# Editing a nanobody against a Prevotellaceae bifunctional nuclease

The target, a bifunctional nuclease from Prevotellaceae or possibly one domain of it: MCNVRLKFKGLSQILGSDNLVLAVLVDVAEQRQLVIPCDRHQAYQIRLRMDPNMLKERNDLLPEVLAELMPFSFLLTYRFEIYALHEGKYMSCLRNTETGEKKNIRCTDGILLSLITGMEIYADRGLMTKQSAEYNPNFTQMAVPVNVITDKMLEESLRKAIENENYELASSLRDELKKRHPKGDKPETN

The starting nanobody: QVQLQESGGGLVQAGGSLRLSCAASGTIFDLNPNGWYRQAPGKEREFVAAILVLGVAKYADSVKGRFTISRDNAKNTVYLQMNSLKPEDTAVYYCAVLNPDGSRRSRDFYWGQGTQVTVSS

The two are predicted to dock like this:
């Protein structure tokens, strides 16, 4: 049952990386958090909406134009639901609470829609039991969540850290890969 | 509980202007979608204008170009500037906010008490 109400609290960088960003959702009691991986573009789109002074920069963007065109009554009947995690990907939908009909949506786009419109965010109770962690109000940088950050994501961030000559970050990313593969498995090709 | 207080209604000549205000307690307008509805005698309550959480404004076709909704977050107040008023704008105007309720299947409005706007010809 998608009956755990969540609210968006902000973005967190993993190991200070611009390429490993999490959207942080918390329950209304602020006891549990659910973290959603964002790529660089998704994080930028969310950041654009977190700054109240950027209204002119976002007013003519597609999500805002569509939000203007949708009937206001849509927010009475639709809600954003996060219902499962499959292979590091959160599964989510917009659900009509009167008819039960749903349309799948990319999880970060559902978060973006909620930021723009105020559409409510809900998560499955079983999902929250398995995937949520204790809420940390100092979440601006977090430890790597093993079940949502894949080896491919870590390897891509490592490659970019080396390209940008950020060797402190590169060392941290190598250490995290070693934690996942203590037998010294060879690095995967990108 | 959410409490909403409208003000700024009154009697005005056709072509005139009024500015309605809605001050809130128990909620924050910049975190909840909110707007204005109106009800004329013998008619159903109808949508007038809304402002979404990040500032996207919405209007009924009958008021576009004449009415402007705005929000002052520091005062927790929503405004409806009504220009070029017509006799058909005569109604009780209600402030509304969508508020979460985890005990129900869908959201509901919290409503103000209403403020009368009368436009004489």
């Amino acid at each position: 049952m998608c009956n755990v109400r969540l609210k968006f609290k902000g973005l967190s960088q993993i190991l200070g990386s611009d390429n490993l960003v999490l959207a942080v959702l918390v329950d209304v009691a602020e006891q549990r958090q659910l973290v959603i991986p964002c790529d660089r573009h998704q994080a930028y789109q969310i950041r654009l909406r977190m700054d109240p002074n950027m209204l002119k920069e976002r007013n003519d963007l597609l999500p805002e134009v569509l939000a203007e065109l949708m009937p206001f009554s849509f927010l009475l009947t639709y809600r954003f639901e996060i219902y499962a995690l499959h292979e590091g990907k959160y599964m989510s939908c917009l659900r009509n609470t009167e008819t039960g009909e749903k349309k799948n949506i990319r999880c970060t786009d559902g978060i973006l829609l909620s930021l723009i419109t105020g559409m409510e965010i809900y998560a499955d109770r079983g999902l929250m039991t398995k995937q949520s962690a204790e809420y940390n109000p100092n979440f601006t940088q977090m430890a790597v969540p093993v079940n949502v950050i894949t080896d491919k994501m870590l390897e891509e961030s490592l490659r970019k850290a080396i390209e940008n000559e950020n060797y402190e970050l590169a060392s941290s990313l190598r250490d995290e890969l070693k934690k996942r593969h203590p037998k010294g498995d060879k690095p995967e090709t990108n | 509980q959410v409490q909403l207080q409208e003000s700024g209604g009154g009697l005005v000549q056709a072509g005139g202007s009024l500015r309605l205000s809605c001050a809130a307690s128990g909620t924050i307008f910049d975190l909840n979608p909110n707007g204005w509805y109106r009800q004329a005698p013998g008619k159903e309550r109808e949508f007038v204008a809304a402002i979404l959480v990040l500032g996207v404004a919405k209007y009924a076709d009958s008021v576009k170009g004449r009415f402007t909704i705005s929000r002052d977050n520091a005062k927790n107040t929503v405004y409806l500037q009504m220009n070029s008023l017509k006799p058909e704008d005569t109604a009780v105007y209600y402030c509304a906010v969508l508020n979460p309720d985890g005990s129900r299947r869908s959201r509901d409005f919290y409503w103000g008490q209403g403020t009368q706007v009368t436009v004489s010809s």

The site is largely helical, with a hydrophobic patch at the target's F72, L75 and L76. Nearby lie its acidic E64 and E68, and a stretch from L115 to E120 where a helix runs into a loop. The nanobody covers this surface with all three CDR loops and some framework.

Every structure and change in binding here is a computational prediction, unconfirmed by measurement. Numbering is sequential along each chain, with no antibody scheme. Edits are always in the binder, and each mutant is built on the running best and compared with it.

## CDR3 beside the target's loop

The first mutant changes R to Q at position 107. Binding to the target under this edit is predicted to be severely impaired. The binder's R107 forms a salt bridge with the target's E120 and hydrogen-bonds to the backbone of G118. Glutamine is shorter and neutral, so it may struggle to hold this acidic edge, and the mutant has no reliable pose.

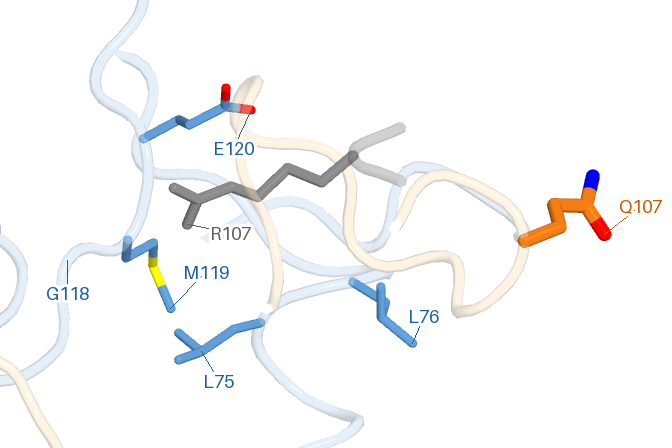
R to Q at 107, overlaid on the earlier pose, with the old side chain gray, the new one orange and the target's L75, G118 and E120 among the blue residues. Each close-up shows one of several predicted models, with close polar atoms joined by dashes; only those that persist from model to model count as bonds in the text.

Next, S to R at position 106 joins R to Q at position 107. The pair probably binds far more loosely than the running best. The binder's S106 has no lasting target contact, and the complex is again uncertain. An arginine next door does not appear to substitute for R107.

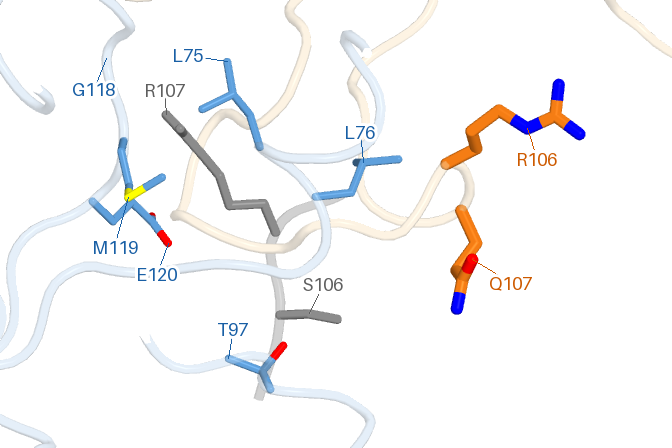
S to R at 106 and R to Q at 107, overlaid on the earlier pose near the target's G118 and E120.

## CDR2 along the helices

Under K to H at position 58, predicted binding is much worse. The binder's lysine hydrogen-bonds to the target backbone at A67, E68 and M70, where a helix ends and its carbonyls suit a positive amine. Histidine still touches F72 but keeps only the bond to A67. Elsewhere, the binder's L52 gains the target's L75, while P33 loses L75, Y37 loses F72 and L52 loses A67.

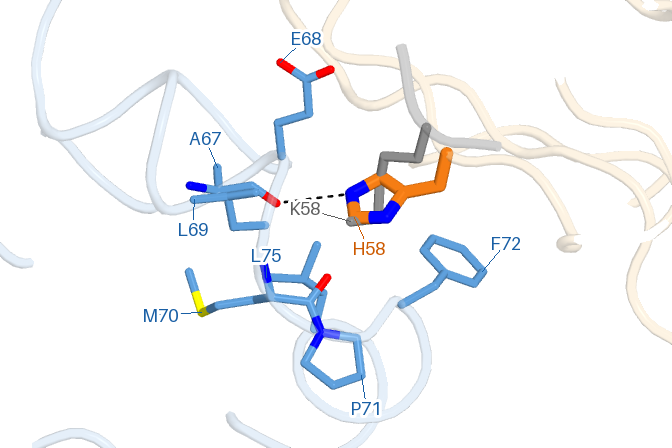
K to H at 58, beside the target's A67, E68, M70 and F72.

With V to P at position 53, modelled binding is impaired. Proline rests against the target's T117 and G118 just as valine does, but the same P33, Y37 and L52 contacts disappear. Its ring may constrain CDR2 enough to shift how the nanobody sits.

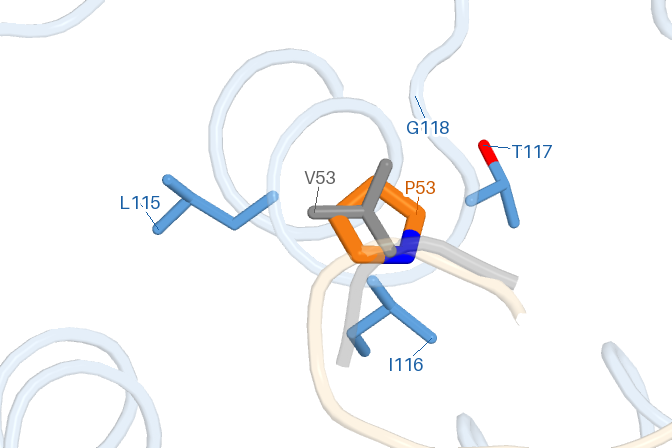
V to P at 53, beside the target's T117 and G118.

Now take V to H at position 56 with R to S at position 107. This mutant is probably far looser than the running best, and it has no dependable pose. The valine lies against the target's E64 and E68, where histidine would add bulk, while serine gives up arginine's charge and reach. Either edit could be responsible.

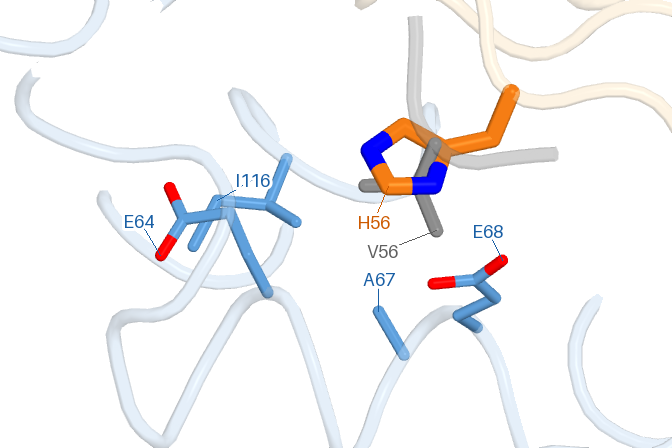
V to H at 56, with the target's E64, A67, E68 and I116.

## The middle of CDR3

Under G to P at position 102, computed binding is better. Neither residue makes a steady contact with the target, so contacts do not explain the gain. Proline may restrict the loop to shapes suited to binding. This mutant becomes the running best.

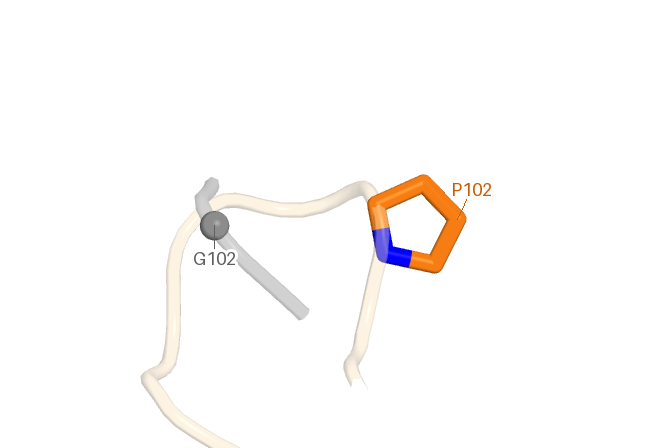
G to P at 102, with the old binder overlaid on the new pose and no target residue close enough to draw.

Changing R to G at position 105 is also predicted to improve binding. The arginine has no consistent partner, and glycine only grazes the target's Y122, which hardly explains the result. The loop may settle more easily without the long charged side chain. The edit is carried forward alongside P102.

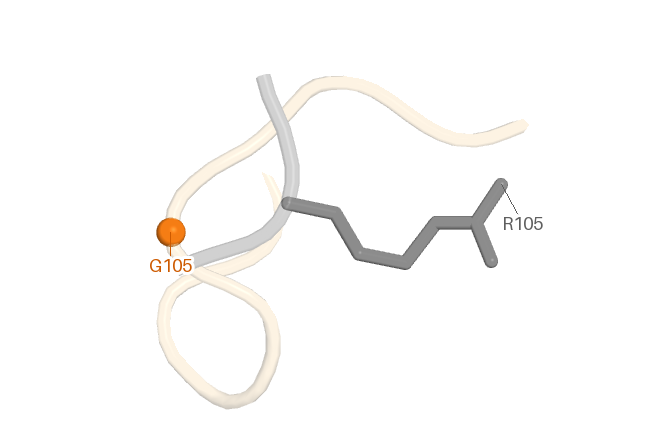
R to G at 105, with no target residue close enough to draw.

## CDR2 and the hydrophobic patch

The next edit is L to I at position 54, and it probably leaves binding far looser than in the running best. The leucine touches the target's R49, L115 and I116, while its backbone hydrogen-bonds to the target's R58 and to the backbone of I116. With isoleucine, no trustworthy pose emerges. Branching right beside the main chain may disturb those bonds.

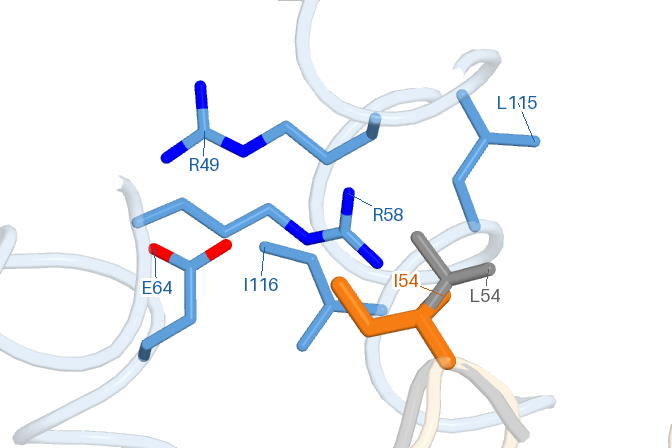
L to I at 54, overlaid on the earlier pose near the target's R49, R58, L115 and I116.

Under K to S at position 58 plus F to S at position 109, predicted binding is much worse. Serine 58 touches the target's E68 but loses lysine's backbone bonds and its contact with F72. The binder's F109 lies against the target's F72 and L76, whereas serine merely brushes L76. Polar and hydrophobic contacts go together, so their shares cannot be separated.

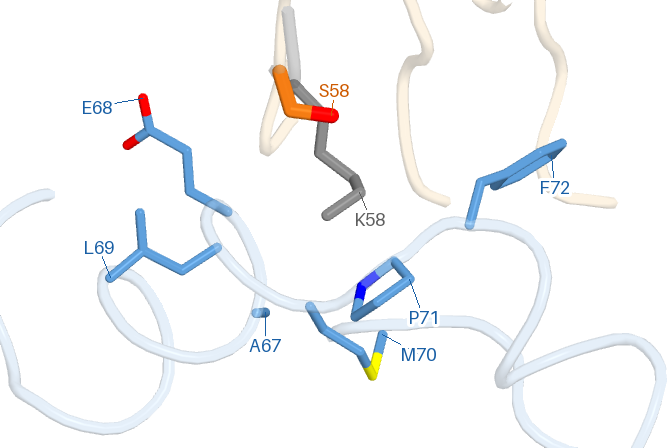
K to S at 58, beside the target's A67, E68, M70 and F72.

V to P at position 53 and K to H at position 58 now appear together, and modelled binding is impaired. Proline keeps the target's T117 and G118, and histidine bonds to the backbone of A67 and M70 but misses that of E68. The binder's P100 gains a backbone hydrogen bond to the target's R5, and R107 recovers the E120 salt bridge, absent in the running best. Still, the P33, Y37 and L52 contacts lost with each single edit are lost again.

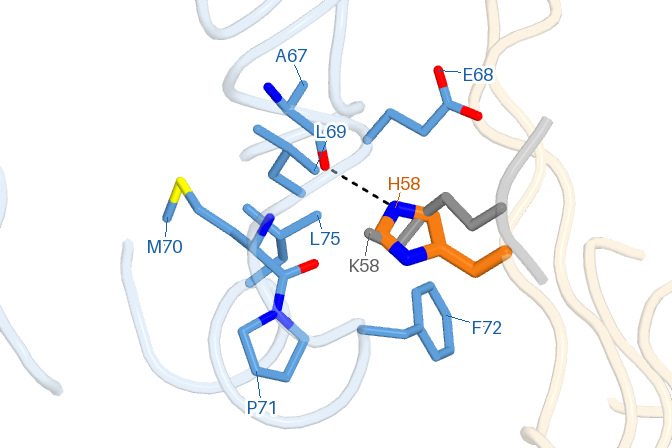
K to H at 58 in the double mutant, with the target's A67, E68, M70 and F72.

Y replaces L at position 54 in the next mutant, which probably binds far more loosely than the running best. Its placement on the target is uncertain. A large ring may not fit where leucine meets the target's R49, L115 and I116 without pulling the backbone bonds apart.

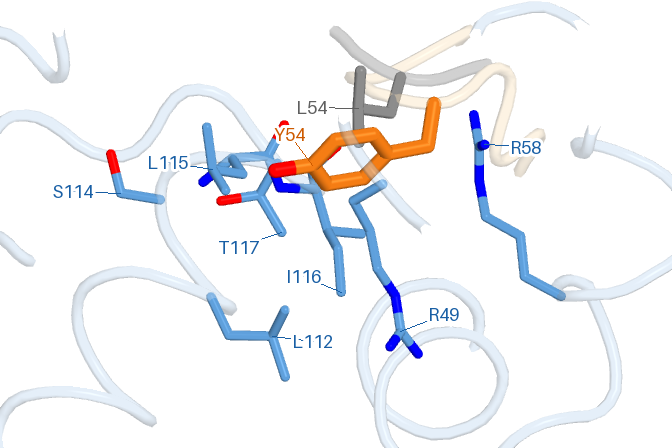
L to Y at 54, overlaid on the earlier pose near the target's R49, R58, L115 and I116.

Under L to E at position 52, computed binding is much worse, with no settled pose. The leucine nestles among the target's A67, F72 and T117. Burying a negative charge in these mostly nonpolar surroundings is likely to be costly.

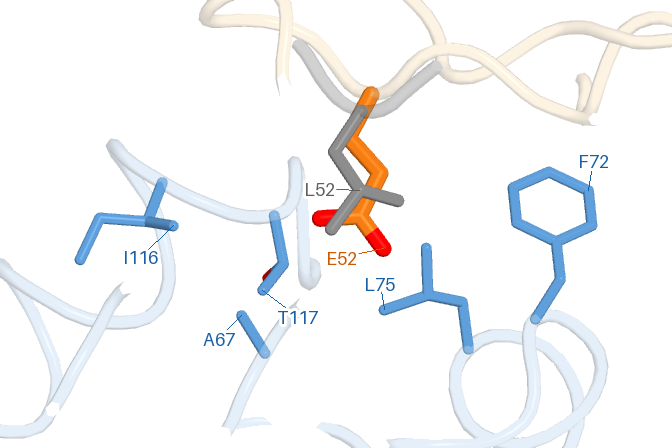
L to E at 52, among the target's A67, F72 and T117.

## Across the three loops

With L to N at position 54 and R to F at position 107, binding is predicted to be severely impaired. Asparagine puts a polar group where leucine meets the target's L115 and I116, and phenylalanine cannot supply arginine's side-chain hydrogen bonding near G118. No reliable pose remains, and neither edit is tested alone.

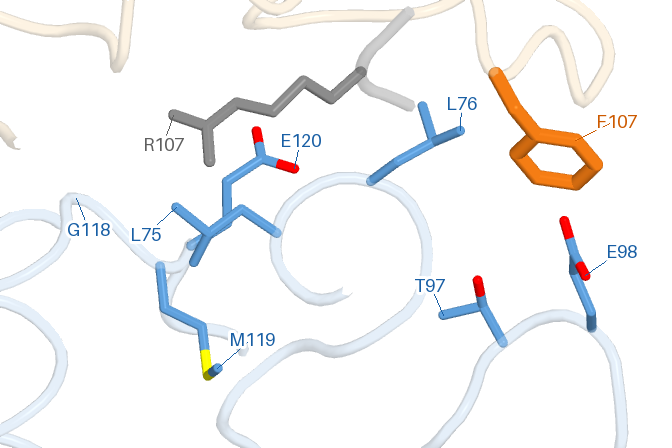
R to F at 107, overlaid on the earlier pose near the target's L75, G118 and E120.

P to K at position 33 comes with P to D at position 100, and the result is probably far looser than the running best. In CDR1, P33 sits against the target's F72 and L75, and in CDR3, P100 meets its R5. Lysine brings charge to a greasy patch, and both loops lose a rigid ring. Aspartate might suit R5, but the pose is too uncertain to tell.

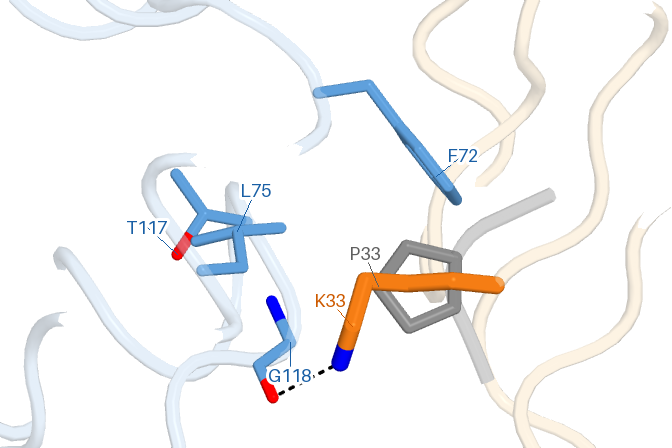
P to K at 33, beside the target's F72, L75, T117 and G118.

Under K to Y at position 58, predicted binding is much worse, and the complex has no clear geometry. Like histidine and serine, tyrosine lacks the flexible, charged arm that seems to suit the target backbone at A67, E68 and M70.

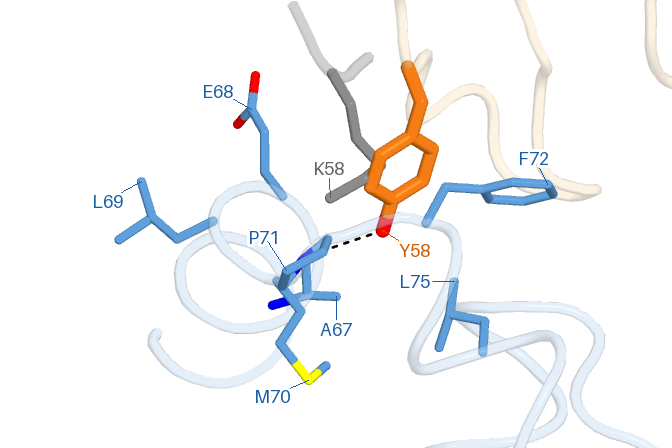
K to Y at 58, beside the target's A67, E68, M70 and F72.

L to G at position 54 is then paired with S to R at position 106, and modelled binding is improved. Glycine gives up leucine's side-chain contacts, keeps the backbone bonds to the target's R58 and I116, and adds one to the backbone of L115. Having no side chain may let the loop approach more closely. The new arginine only skims the target's L76, but neither edit is isolated, so the credit belongs to the pair. Both are kept.

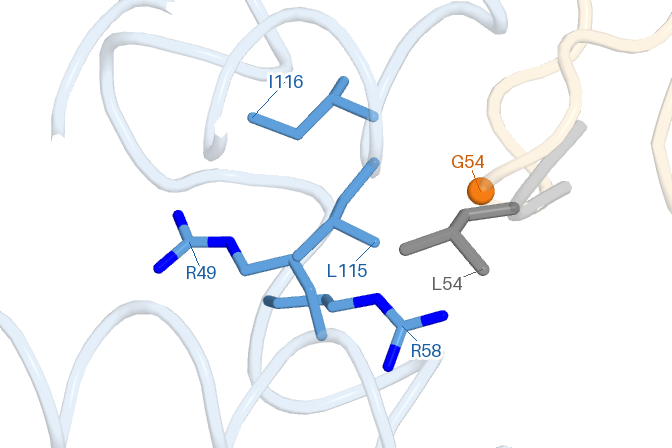
L to G at 54, with the target's R49, R58, L115 and I116.

## What this target wants

The overall best carries G54, P102, G105 and R106, and is predicted to bind far better than the start.

Its sequence: QVQLQESGGGLVQAGGSLRLSCAASGTIFDLNPNGWYRQAPGKEREFVAAILVGGVAKYADSVKGRFTISRDNAKNTVYLQMNSLKPEDTAVYYCAVLNPDPSRGRRDFYWGQGTQVTVSS

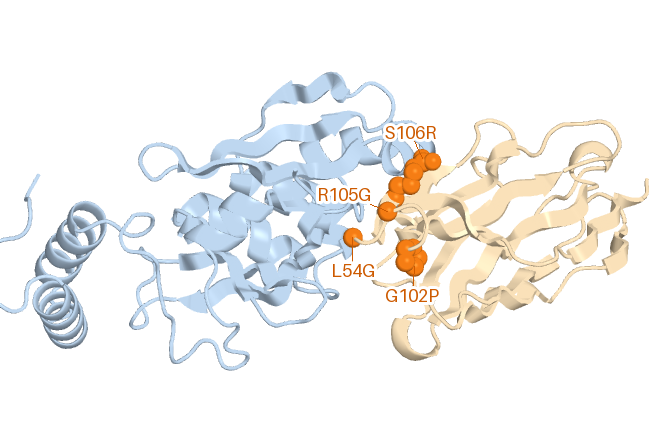
The final complex, with the target pale blue, the binder pale orange and side chains that differ from the start as orange spheres.

The predictions favor nonpolar cover for the target's F72, L75 and L76, supplied by the binder's P33, Y37, F47, A50, L52, L98 and F109. Around that patch they favor lysine at 58 for the exposed helix backbone, arginine at 107 beside the target's G118 and E120, and valine over proline at 53.

At binder position 54, backbone hydrogen bonding appears to matter most. Leucine accommodates it, as does glycine in the design with R106, while isoleucine and tyrosine fare poorly. In CDR3, the predictions prefer proline at 102 and glycine at 105, though neither makes much contact. They argue against putting charge into the hydrophobic patch, as at 52, and against replacing K58 or R107.